Designing a minibinder against a Bacteroidota ester cyclase

This site on the ester cyclase from a Bacteroidota bacterium posed a problem of mixed chemistry. Its loops and helices placed nonpolar side chains beside charged groups and exposed backbone, so a binder had to cover greasy surface without leaving polar atoms short of partners. Every structure and binding outcome described here came from computation rather than experiment.

Target sequence: MATTDVVKLNEQVIETWNRHDTDKFLALCDESIVWTINKGPETFKGKQQVKEYFENWRNAFPDLNIRIRNTVSNADQISVEYEFTGTHKGDLRTRPDMPEINPTNKRVTAYGCYTARVKGGKLAEVNNYPDRLGLIDQLGVLESLHQSVH

Starting binder, 67 residues: MKYKVSKEEAELIRRVVKAIYTGMATEAEKEALRKELMDLEERVKKKAPGDKKFIAFLRALLFLLNT

Predicted structure:
């Protein structure tokens, strides 16, 4: 069934993240993949940019793990609620042109959801809605935000 | 060693925080805020390079404006 094929593809994608298997991850992606974060400026188009995104997060959190909490799917789409865990051991950035957050050695647990569209058995579109504020706050780099700036 | 934040710089930070929390800023408004914040980070690095917590804070705000 096409729905079980979408669920199986999603499980394979998550496995590549948890195993840091860049080549297999890219093999699961459509050549014209579009991957957005919060539908904002952190957006990646094509396999090269998605590769850089994958590698940057694995480098920042070498022990990252993604756990699926809930899944809803149809023939060519999937919606997923997930938990991300990892220890901040490498530089973290949104894009290559932005300043990075240097390693804090803090462990994070962050939640989010994404939707994805599948085309020709490949991941064609991902819209990820992570709790970035919750993640960054756990790194301890927002201490000035918790204090008055008067 | 600590950077002395001006009144105008504190107001910039408040505008950035508002943009992050409300999600109501346009992309053009966010881009302008990113440029001002990057300029502030450069001033901090020049005048108070040892204020690493404040530099990290500015970079975290930039991260959040860019996601």
């Amino acid at each position: 069934m096409a729905t079980t094929d979408v669920v199986k593809l999603n499980e394979q994608v998550i496995e590549t993240w948890n195993r840091h298997d860049t080549d297999k991850f890219l093999a699961l992606c459509d050549e014209s993949i579009v991957w957005t974060i919060n539908k904002g400026p952190e957006t990646f188009k094509g396999k090269q940019q998605v590769k850089e995104y994958f590698e940057n997060w694995r480098n920042a959190f070498p022990d990252l793990n993604i756990r699926i909490r809930n899944t809803v799917s149809n023939a060519d789409q999937i919606s997923v609620e997930y938990e991300f865990t990892g220890t901040h051991k490498g530089d973290l950035r949104t894009r290559p042109d932005m300043p990075e957050i240097n390693p804090t050695n803090k462990r994070v647990t962050a939640y989010g959801c994404y939707t994805a569209r599948v085309k020709g058995g490949k991941l064609a579109e991902v819209n990820n809605y992570p709790d970035r504020l919750g993640l960054i706050d756990q790194l301890g780099v927002l201490e000035s935000l918790h204090q008055s700036v008067h | 060693m600590k950077y002395k934040v001006s009144k105008e710089e504190a107001e910039l930070i408040r505008r950035v925080v508002k943009a992050i929390y409300t999600g109501m800023a346009t992309e053009a408004e966010k881009e302008a805020l990113r440029k001002e914040l990057m300029d502030l980070e450069e001033r901090v690095k020049k005048k108070a390079p040892g204020d690493k917590k404040f530099i990290a804070f500015l970079r975290a705000l930039l991260f959040l404006l860019n996601t």

The binder had three helices and met the target mainly through the third. Each new design was made from the best one so far, the incumbent, and compared with it. Mutations were carried forward only when the design replaced the incumbent.

1. The first design changed Arg14 to Leu in helix 1, and Phe54 to Leu and Leu62 to Gln in helix 3. It was a poorer predicted binder. Leu62 had rested against target Met98 and Pro99, which the polar glutamine only grazed. Leu54 met target Leu145 while binder Val17 and Tyr21 lost it, and position 14 had no lasting contact either way. Lost nonpolar contact was a plausible cause, but the mutations could not be separated.

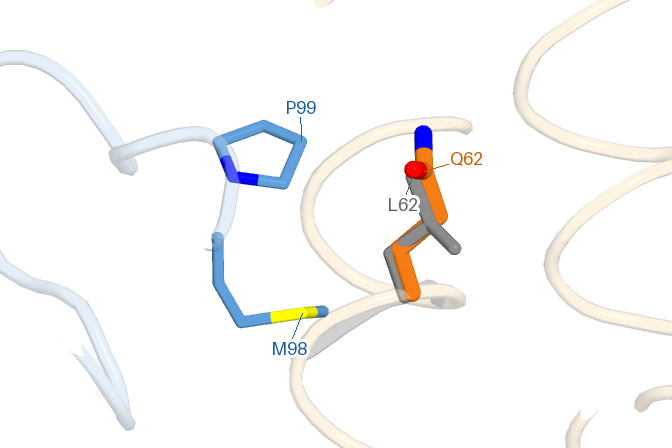
Leu62 to Gln, with the old side chain in gray, the new one in orange and target Met98 and Pro99 in blue. Here and below, any dashes link polar atoms that lie close in one sampled model; the discussion ignores those that don't recur across predictions.

2. With Ala56 to Phe, Arg59 to Met and Leu64 to Val, all in helix 3, predicted affinity fell sharply. Arg59 had hydrogen-bonded to the backbone of target Glu100, which a methionine side chain could not do, and Leu64 had nestled among target Arg132, Leu133, Ile136 and Leu142. Ala56 had only brushed target Val141. The variant could not be placed reliably, and any of the mutations might have been responsible.

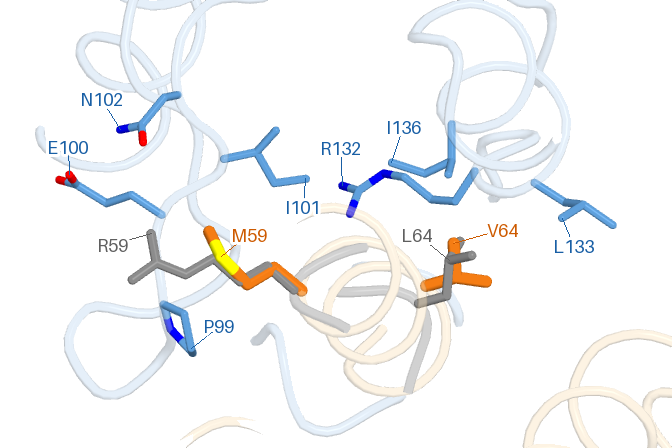
Leu64 to Val and Arg59 to Met, with target residues including Pro99, Glu100, Arg132, Leu133 and Ile136.

3. Leu64 to Gln, made alone, was strongly disfavored by the calculation. The leucine had occupied a largely hydrophobic patch formed by target Arg132, Leu133 and Ile136, all helical, and by loop residue Leu142. The variant's binding geometry was uncertain, but the likely penalty was that of putting a polar amide where hydrocarbon had been.

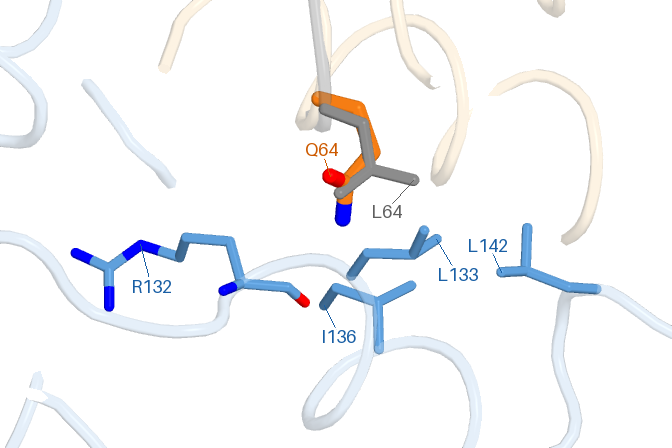
Leu64 to Gln, with the variant laid onto the earlier design's pose, beside target Arg132, Leu133, Ile136 and Leu142.

4. The modelled interaction got weaker with Leu65 to Trp, near the end of helix 3. Leucine had made only glancing contact with target Pro41. The much larger indole may have been hard to accommodate, though without a trustworthy model of the complex this remained a guess.

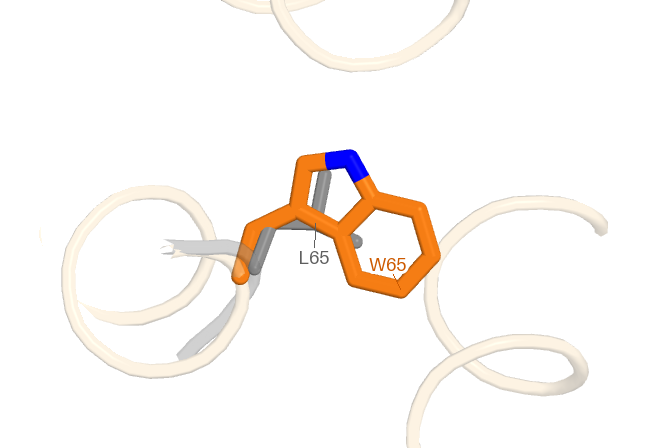
Leu65 to Trp, with no target residue close enough to be drawn.

5. Thr67 to Asp, at the binder's C-terminus, was predicted to be harmful. Threonine had hydrogen-bonded to both Glu42 and Arg132 of the target. A hydroxyl could serve as donor and acceptor, whereas a carboxylate might have attracted the arginine only at the price of repelling the glutamate. No dependable bound structure emerged to check this inference.

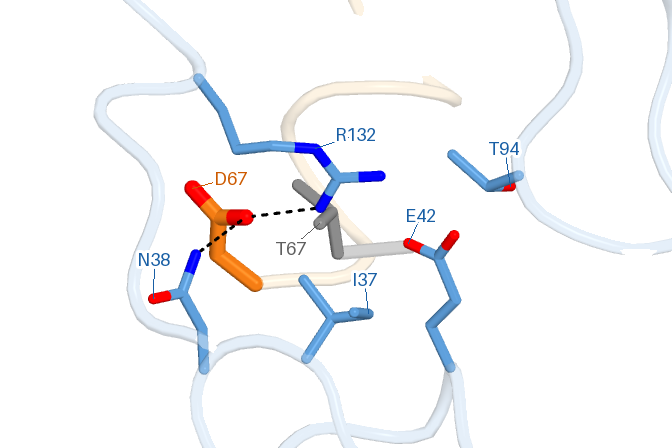
Thr67 to Asp, with target Ile37, Asn38, Glu42, Thr94 and Arg132.

6. Phe57 to Tyr, in helix 3, gave a better predicted binder, which became the incumbent. Phenylalanine had lain against target Leu142, Ser144 and Leu145. Tyrosine kept only Leu142, and binder Val17 and Tyr21 also parted from Leu145. The added hydroxyl made no evident hydrogen bond to the target, so the contacts did not explain the gain.

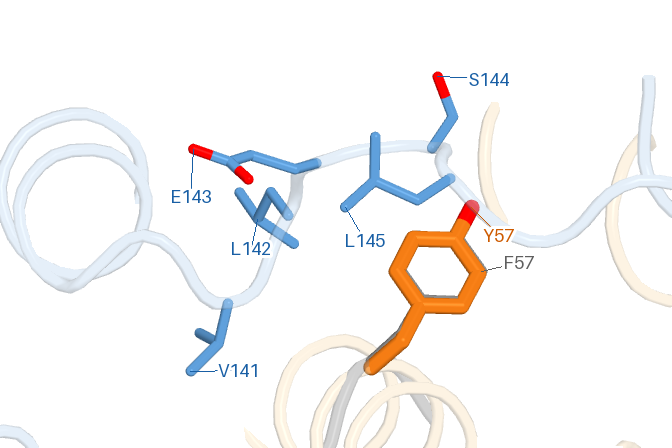
Phe57 to Tyr, beside the target stretch from Val141 to Leu145.

7. Tyr57 to Phe, Arg59 to Gly and Thr67 to Ser together made the modelled interaction much weaker. Phe57 regained target Ser144 and Leu145, but Gly59 gave up arginine's contact with target Pro99 and its hydrogen bonds to the Glu100 backbone and Asn102. Ser67 bonded to target Arg132 but not Glu42. Binder Tyr21 also lost target Leu133, and binder Asn66 its bond to target Thr94. The missing hydrogen bonds probably contributed, and glycine may have loosened helix 3.

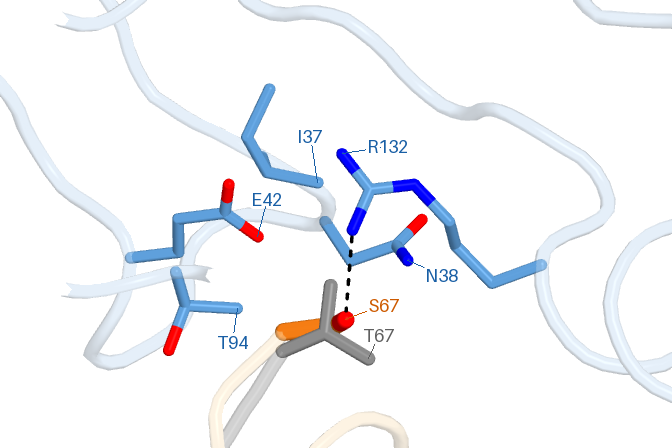
Thr67 to Ser, with target Ile37, Asn38, Glu42, Thr94 and Arg132.

8. Arg34 to Tyr, in helix 2, left predicted affinity about the same and was not kept. Arginine had skimmed target Pro41, whereas tyrosine leaned on target Arg95 and hydrogen-bonded to Asp97. Among other shifts, binder Glu31 gained a salt bridge with Arg95, while binder Thr67 lost its hydrogen bonds to target Glu42 and Arg132. Gains and losses may have cancelled.

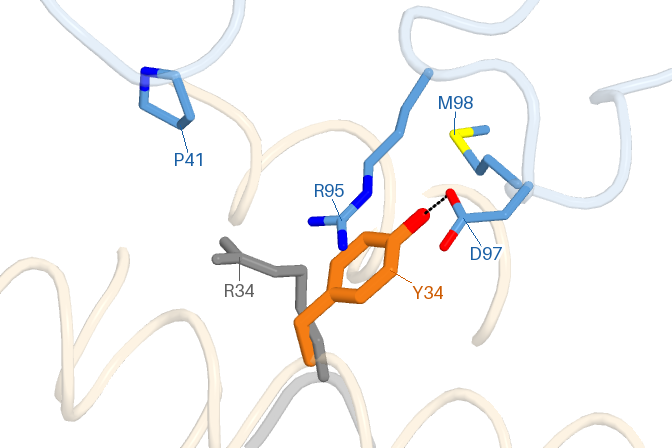
Arg34 to Tyr, with target Pro41, Arg95, Asp97 and Met98.

9. The calculation disfavored the combination of Lys46 to Arg, Tyr57 to Phe and Thr67 to Ser. Position 46, in helix 2, had no persistent contact with either side chain. Phe57 again reached target Ser144 and Leu145, and this time Ser67 kept the bonds to target Glu42 and Arg132. The loss was smaller than in design 7, which shared the mutations at 57 and 67, suggesting that removing Arg59 had been costly there.

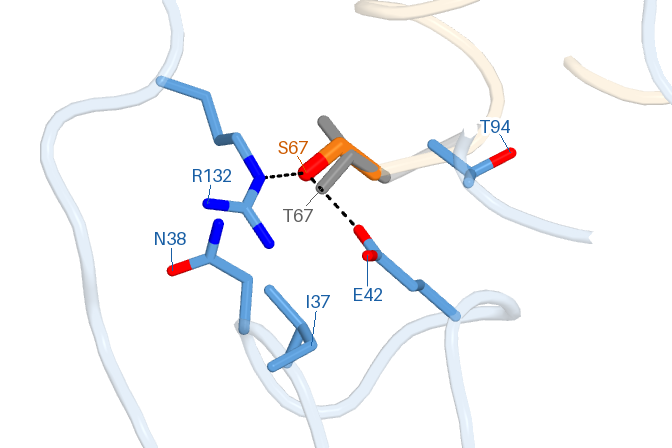
Thr67 to Ser, shown among target Ile37, Asn38, Glu42, Thr94 and Arg132.

10. Phe54 to Leu, early in helix 3, was predicted to be harmless but no improvement, and the incumbent stayed. Phenylalanine had no regular partner on the target, and leucine only just reached target Leu145. Although the background now included Tyr57, this hinted that the loss in design 1 had involved its other mutations.

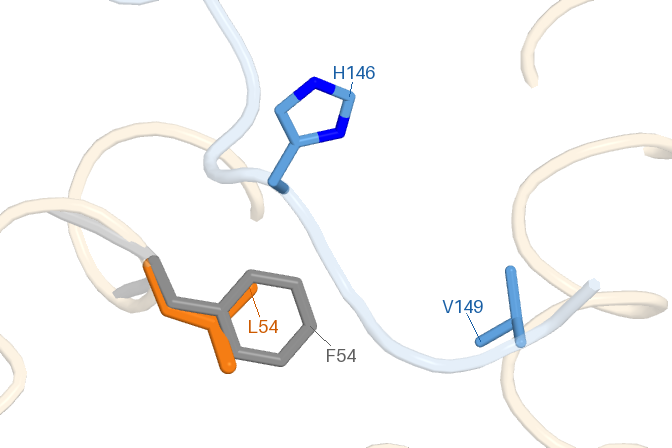
Phe54 to Leu, with target His146 and Val149.

11. Phe54 to Ser produced a poorer predicted binder. Serine, like leucine, grazed target Leu145, and binder Ile13 and Leu58 even gained contact with that residue, so the contacts offered no clear explanation. Since leucine had been tolerated, a sizeable nonpolar side chain here may have supported the binder's own fold.

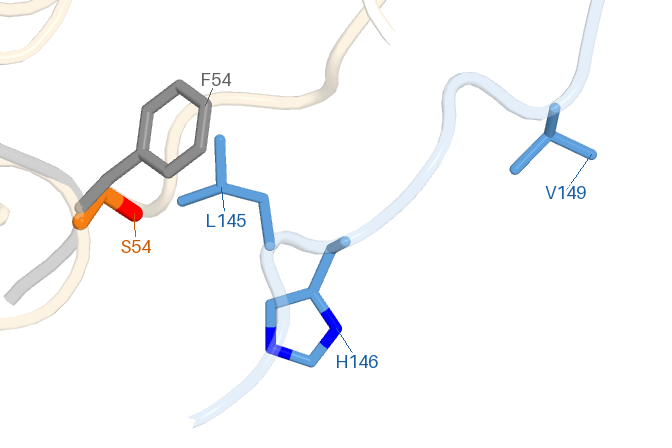
Phe54 to Ser, with target Leu145, His146 and Val149.

12. With Ala56 to Gln, in helix 3, predicted affinity rose, and the design became the incumbent, carrying Gln56 and Tyr57. Alanine had scarcely reached target Val141. Glutamine extended along target Ile101 and Asn102 and hydrogen-bonded to the Asn102 backbone. It apparently had the length to span the gap and an amide suited to the exposed loop backbone.

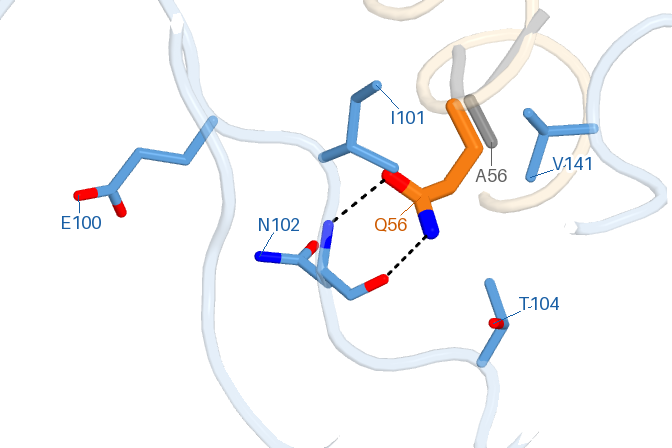
Ala56 to Gln, with target Glu100, Ile101, Asn102, Thr104 and Val141.

13. Val5 to Leu, in the N-terminal loop, made no appreciable difference to the modelled interaction and was set aside. Valine had lightly touched target Ser148 and Val149, while the longer leucine settled against target His146. This contact seemed worth little by itself.

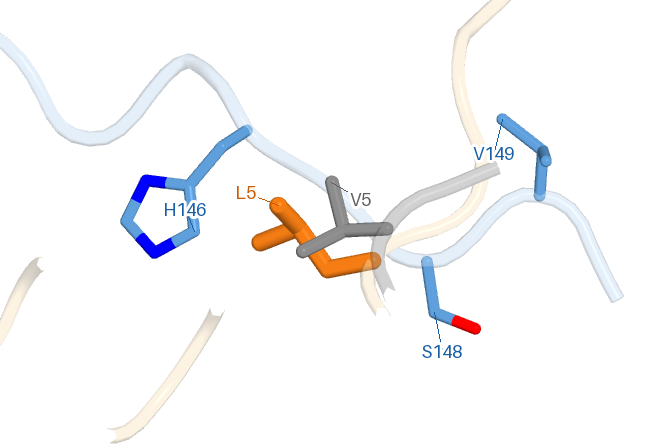
Val5 to Leu, with target His146, Ser148 and Val149.

14. Arg34 to Tyr, now made alongside Gln56, was again predicted to be neutral and was not retained. Tyrosine met target Arg95 and Asp97 as before, and the salt bridge from binder Glu31 returned. However, binder Phe63 traded target Arg93 for Met98, and binder Asn66 lost its close fit with target Thr94 and Met98. Contacts gained by helix 2 again appeared to be paid for near the binder's C-terminus.

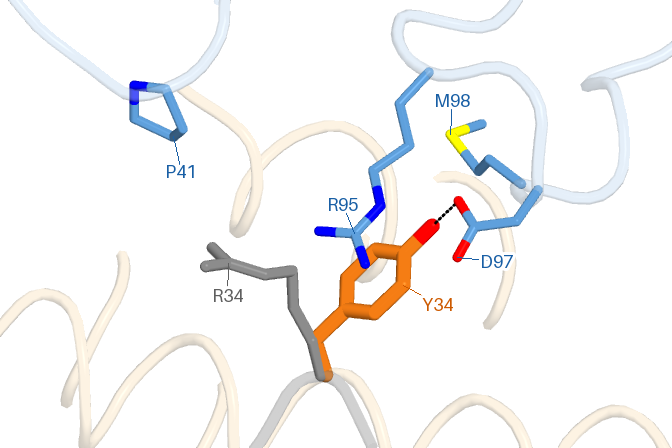
Arg34 to Tyr, beside target Pro41, Arg95, Asp97 and Met98.

15. The calculation neither favored nor disfavored Glu27 to Tyr, in helix 2, so the incumbent remained. Glutamate had made marginal contact with target Pro41, and tyrosine found no stable partner, leaving its ring with no evident role at the interface. A backbone hydrogen bond between binder Asn66 and target Glu42 disappeared without apparent cost.

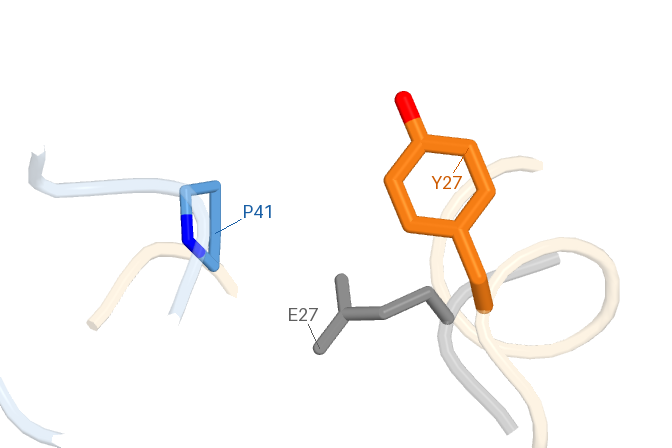
Glu27 to Tyr, with target Pro41.

16. Gln56 to Tyr made a far poorer predicted binder. Tyrosine still hydrogen-bonded to target Asn102, but lost glutamine's bond to the backbone and its snug contact with Ile101 and Asn102. Elsewhere, binder Asn66 lost bonds to target Glu42 and Arg95, binder Ile13 left target Val149, and binder Arg34 approached the like charge of Arg95. The rigid ring probably could not follow the loop as glutamine had, and shifted the binder.

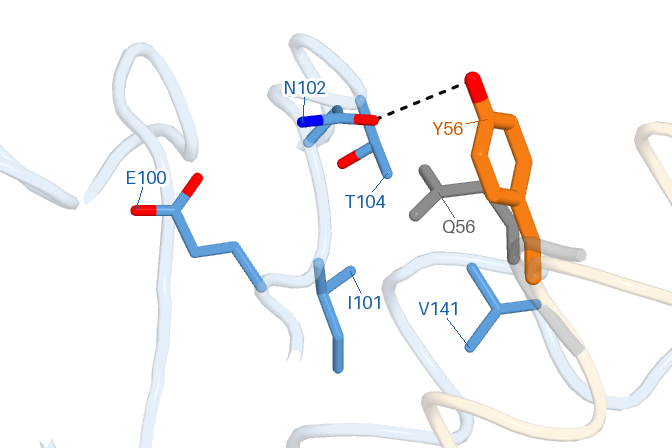
Gln56 to Tyr, with target Glu100, Ile101, Asn102, Thr104 and Val141.

17. When Tyr57 to Phe was made alone, predicted affinity fell. Phenylalanine added target Ser144 and Leu145 to the contact with Leu142, while binder Arg34 came close to target Arg95. Repulsion between the arginines may have contributed, but the reason for preferring tyrosine remained unclear. As in design 6, the residue that touched more of the target fared worse.

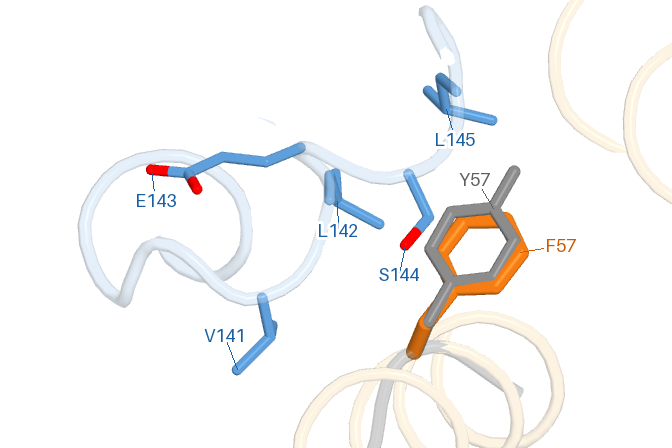
Tyr57 to Phe, beside the target stretch from Val141 to Leu145.

18. Ala60 to Gly, in the middle of helix 3, weakened the modelled interaction. The alanine methyl had fitted against target Val141, whereas glycine made only faint contact with target Ile101, Ile136 and Val141. Binder Leu64 also lost target Leu142. A small cavity, a more flexible helix or both could have accounted for the loss.

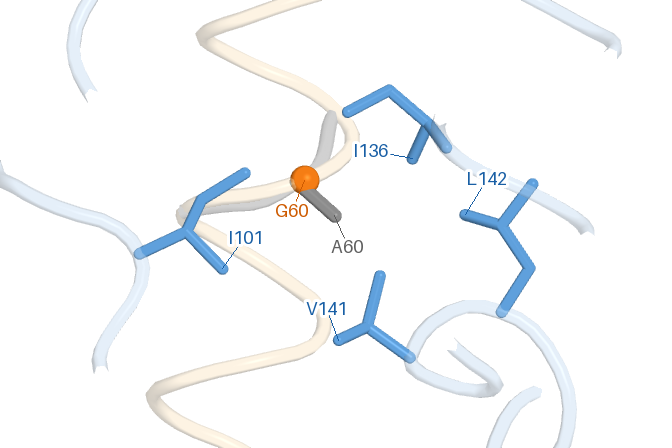
Ala60 to Gly, with target Ile101, Ile136, Val141 and Leu142.

19. Val5 to Leu, joined by Arg34 to Tyr and Glu41 to Tyr in helix 2, was predicted to be helpful, and this design became the incumbent. Leu5 met target His146, Tyr34 now lay against target Met98, and Tyr41 covered target Pro99, which glutamate had hardly reached. Binder Ile20 gained target Leu133 and binder Met38 gained Pro99. In exchange, binder Arg59 left Pro99, Ile13 left target Val149, and Asn66 lost its backbone bond to target Glu42. Broader nonpolar coverage of the target loop was a plausible explanation. Leu5 and Tyr34 had each been neutral alone, but Tyr41 was never tried alone, so the credit belonged to the combination.

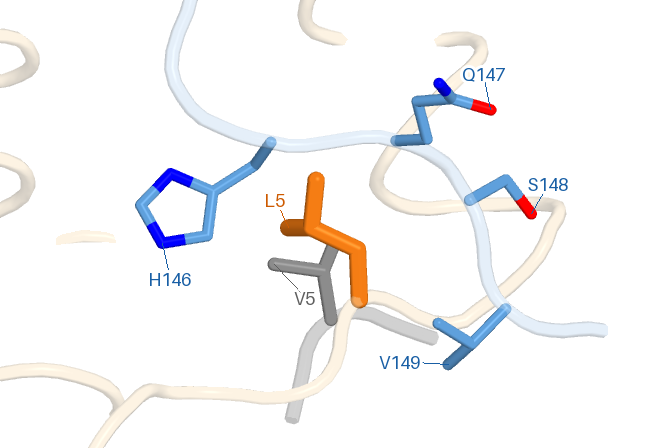
Val5 to Leu, with target His146, Gln147, Ser148 and Val149.

Design 19 was the best overall and a far better predicted binder than the start, with a confidently modelled interface. It carried Val5 to Leu, Arg34 to Tyr, Glu41 to Tyr, Ala56 to Gln and Phe57 to Tyr.

Final binder: MKYKLSKEEAELIRRVVKAIYTGMATEAEKEALYKELMDLYERVKKKAPGDKKFIQYLRALLFLLNT

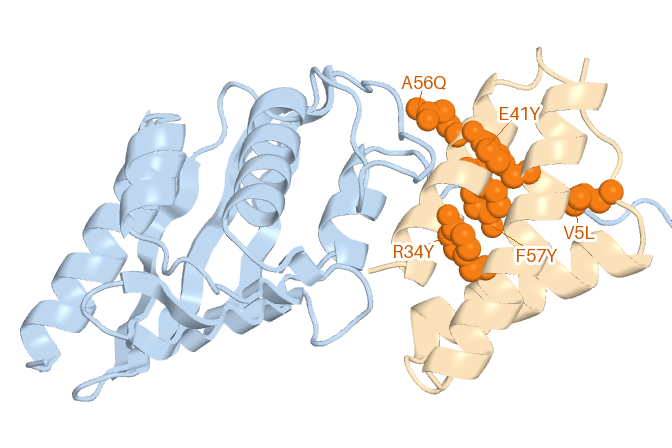
The whole final complex, with the target in pale blue, the binder in pale orange and the side chains that differ from the start as orange spheres.

Against this target, the predictions favored a nonpolar face on binder helix 3: Leu64 in the patch around target Leu133 and Ile136, Ala60 against target Val141, and tyrosine rather than phenylalanine at 57, beside target Leu142. Binder Phe63 sat among target residues including Trp57, Leu92, Ile101 and Ile136, although no mutation tested it. Around this face they favored hydrogen bonds, from binder Gln56 and Arg59 to the target backbone at Asn102 and Glu100, and from a small hydroxyl residue at 67 to target Glu42 and Arg132. Binder Tyr34 and Tyr41, over target Met98 and Pro99, were favored as a set with Leu5.

The substitutions to avoid, according to the calculation, were polar glutamine at binder position 64, acidic aspartate at 67, glycine at 60 and probably 59, serine at 54, and the bulky rings of tyrosine at 56 and tryptophan at 65. Extra contacts alone did not reliably raise predicted affinity, particularly when existing ones were lost in return.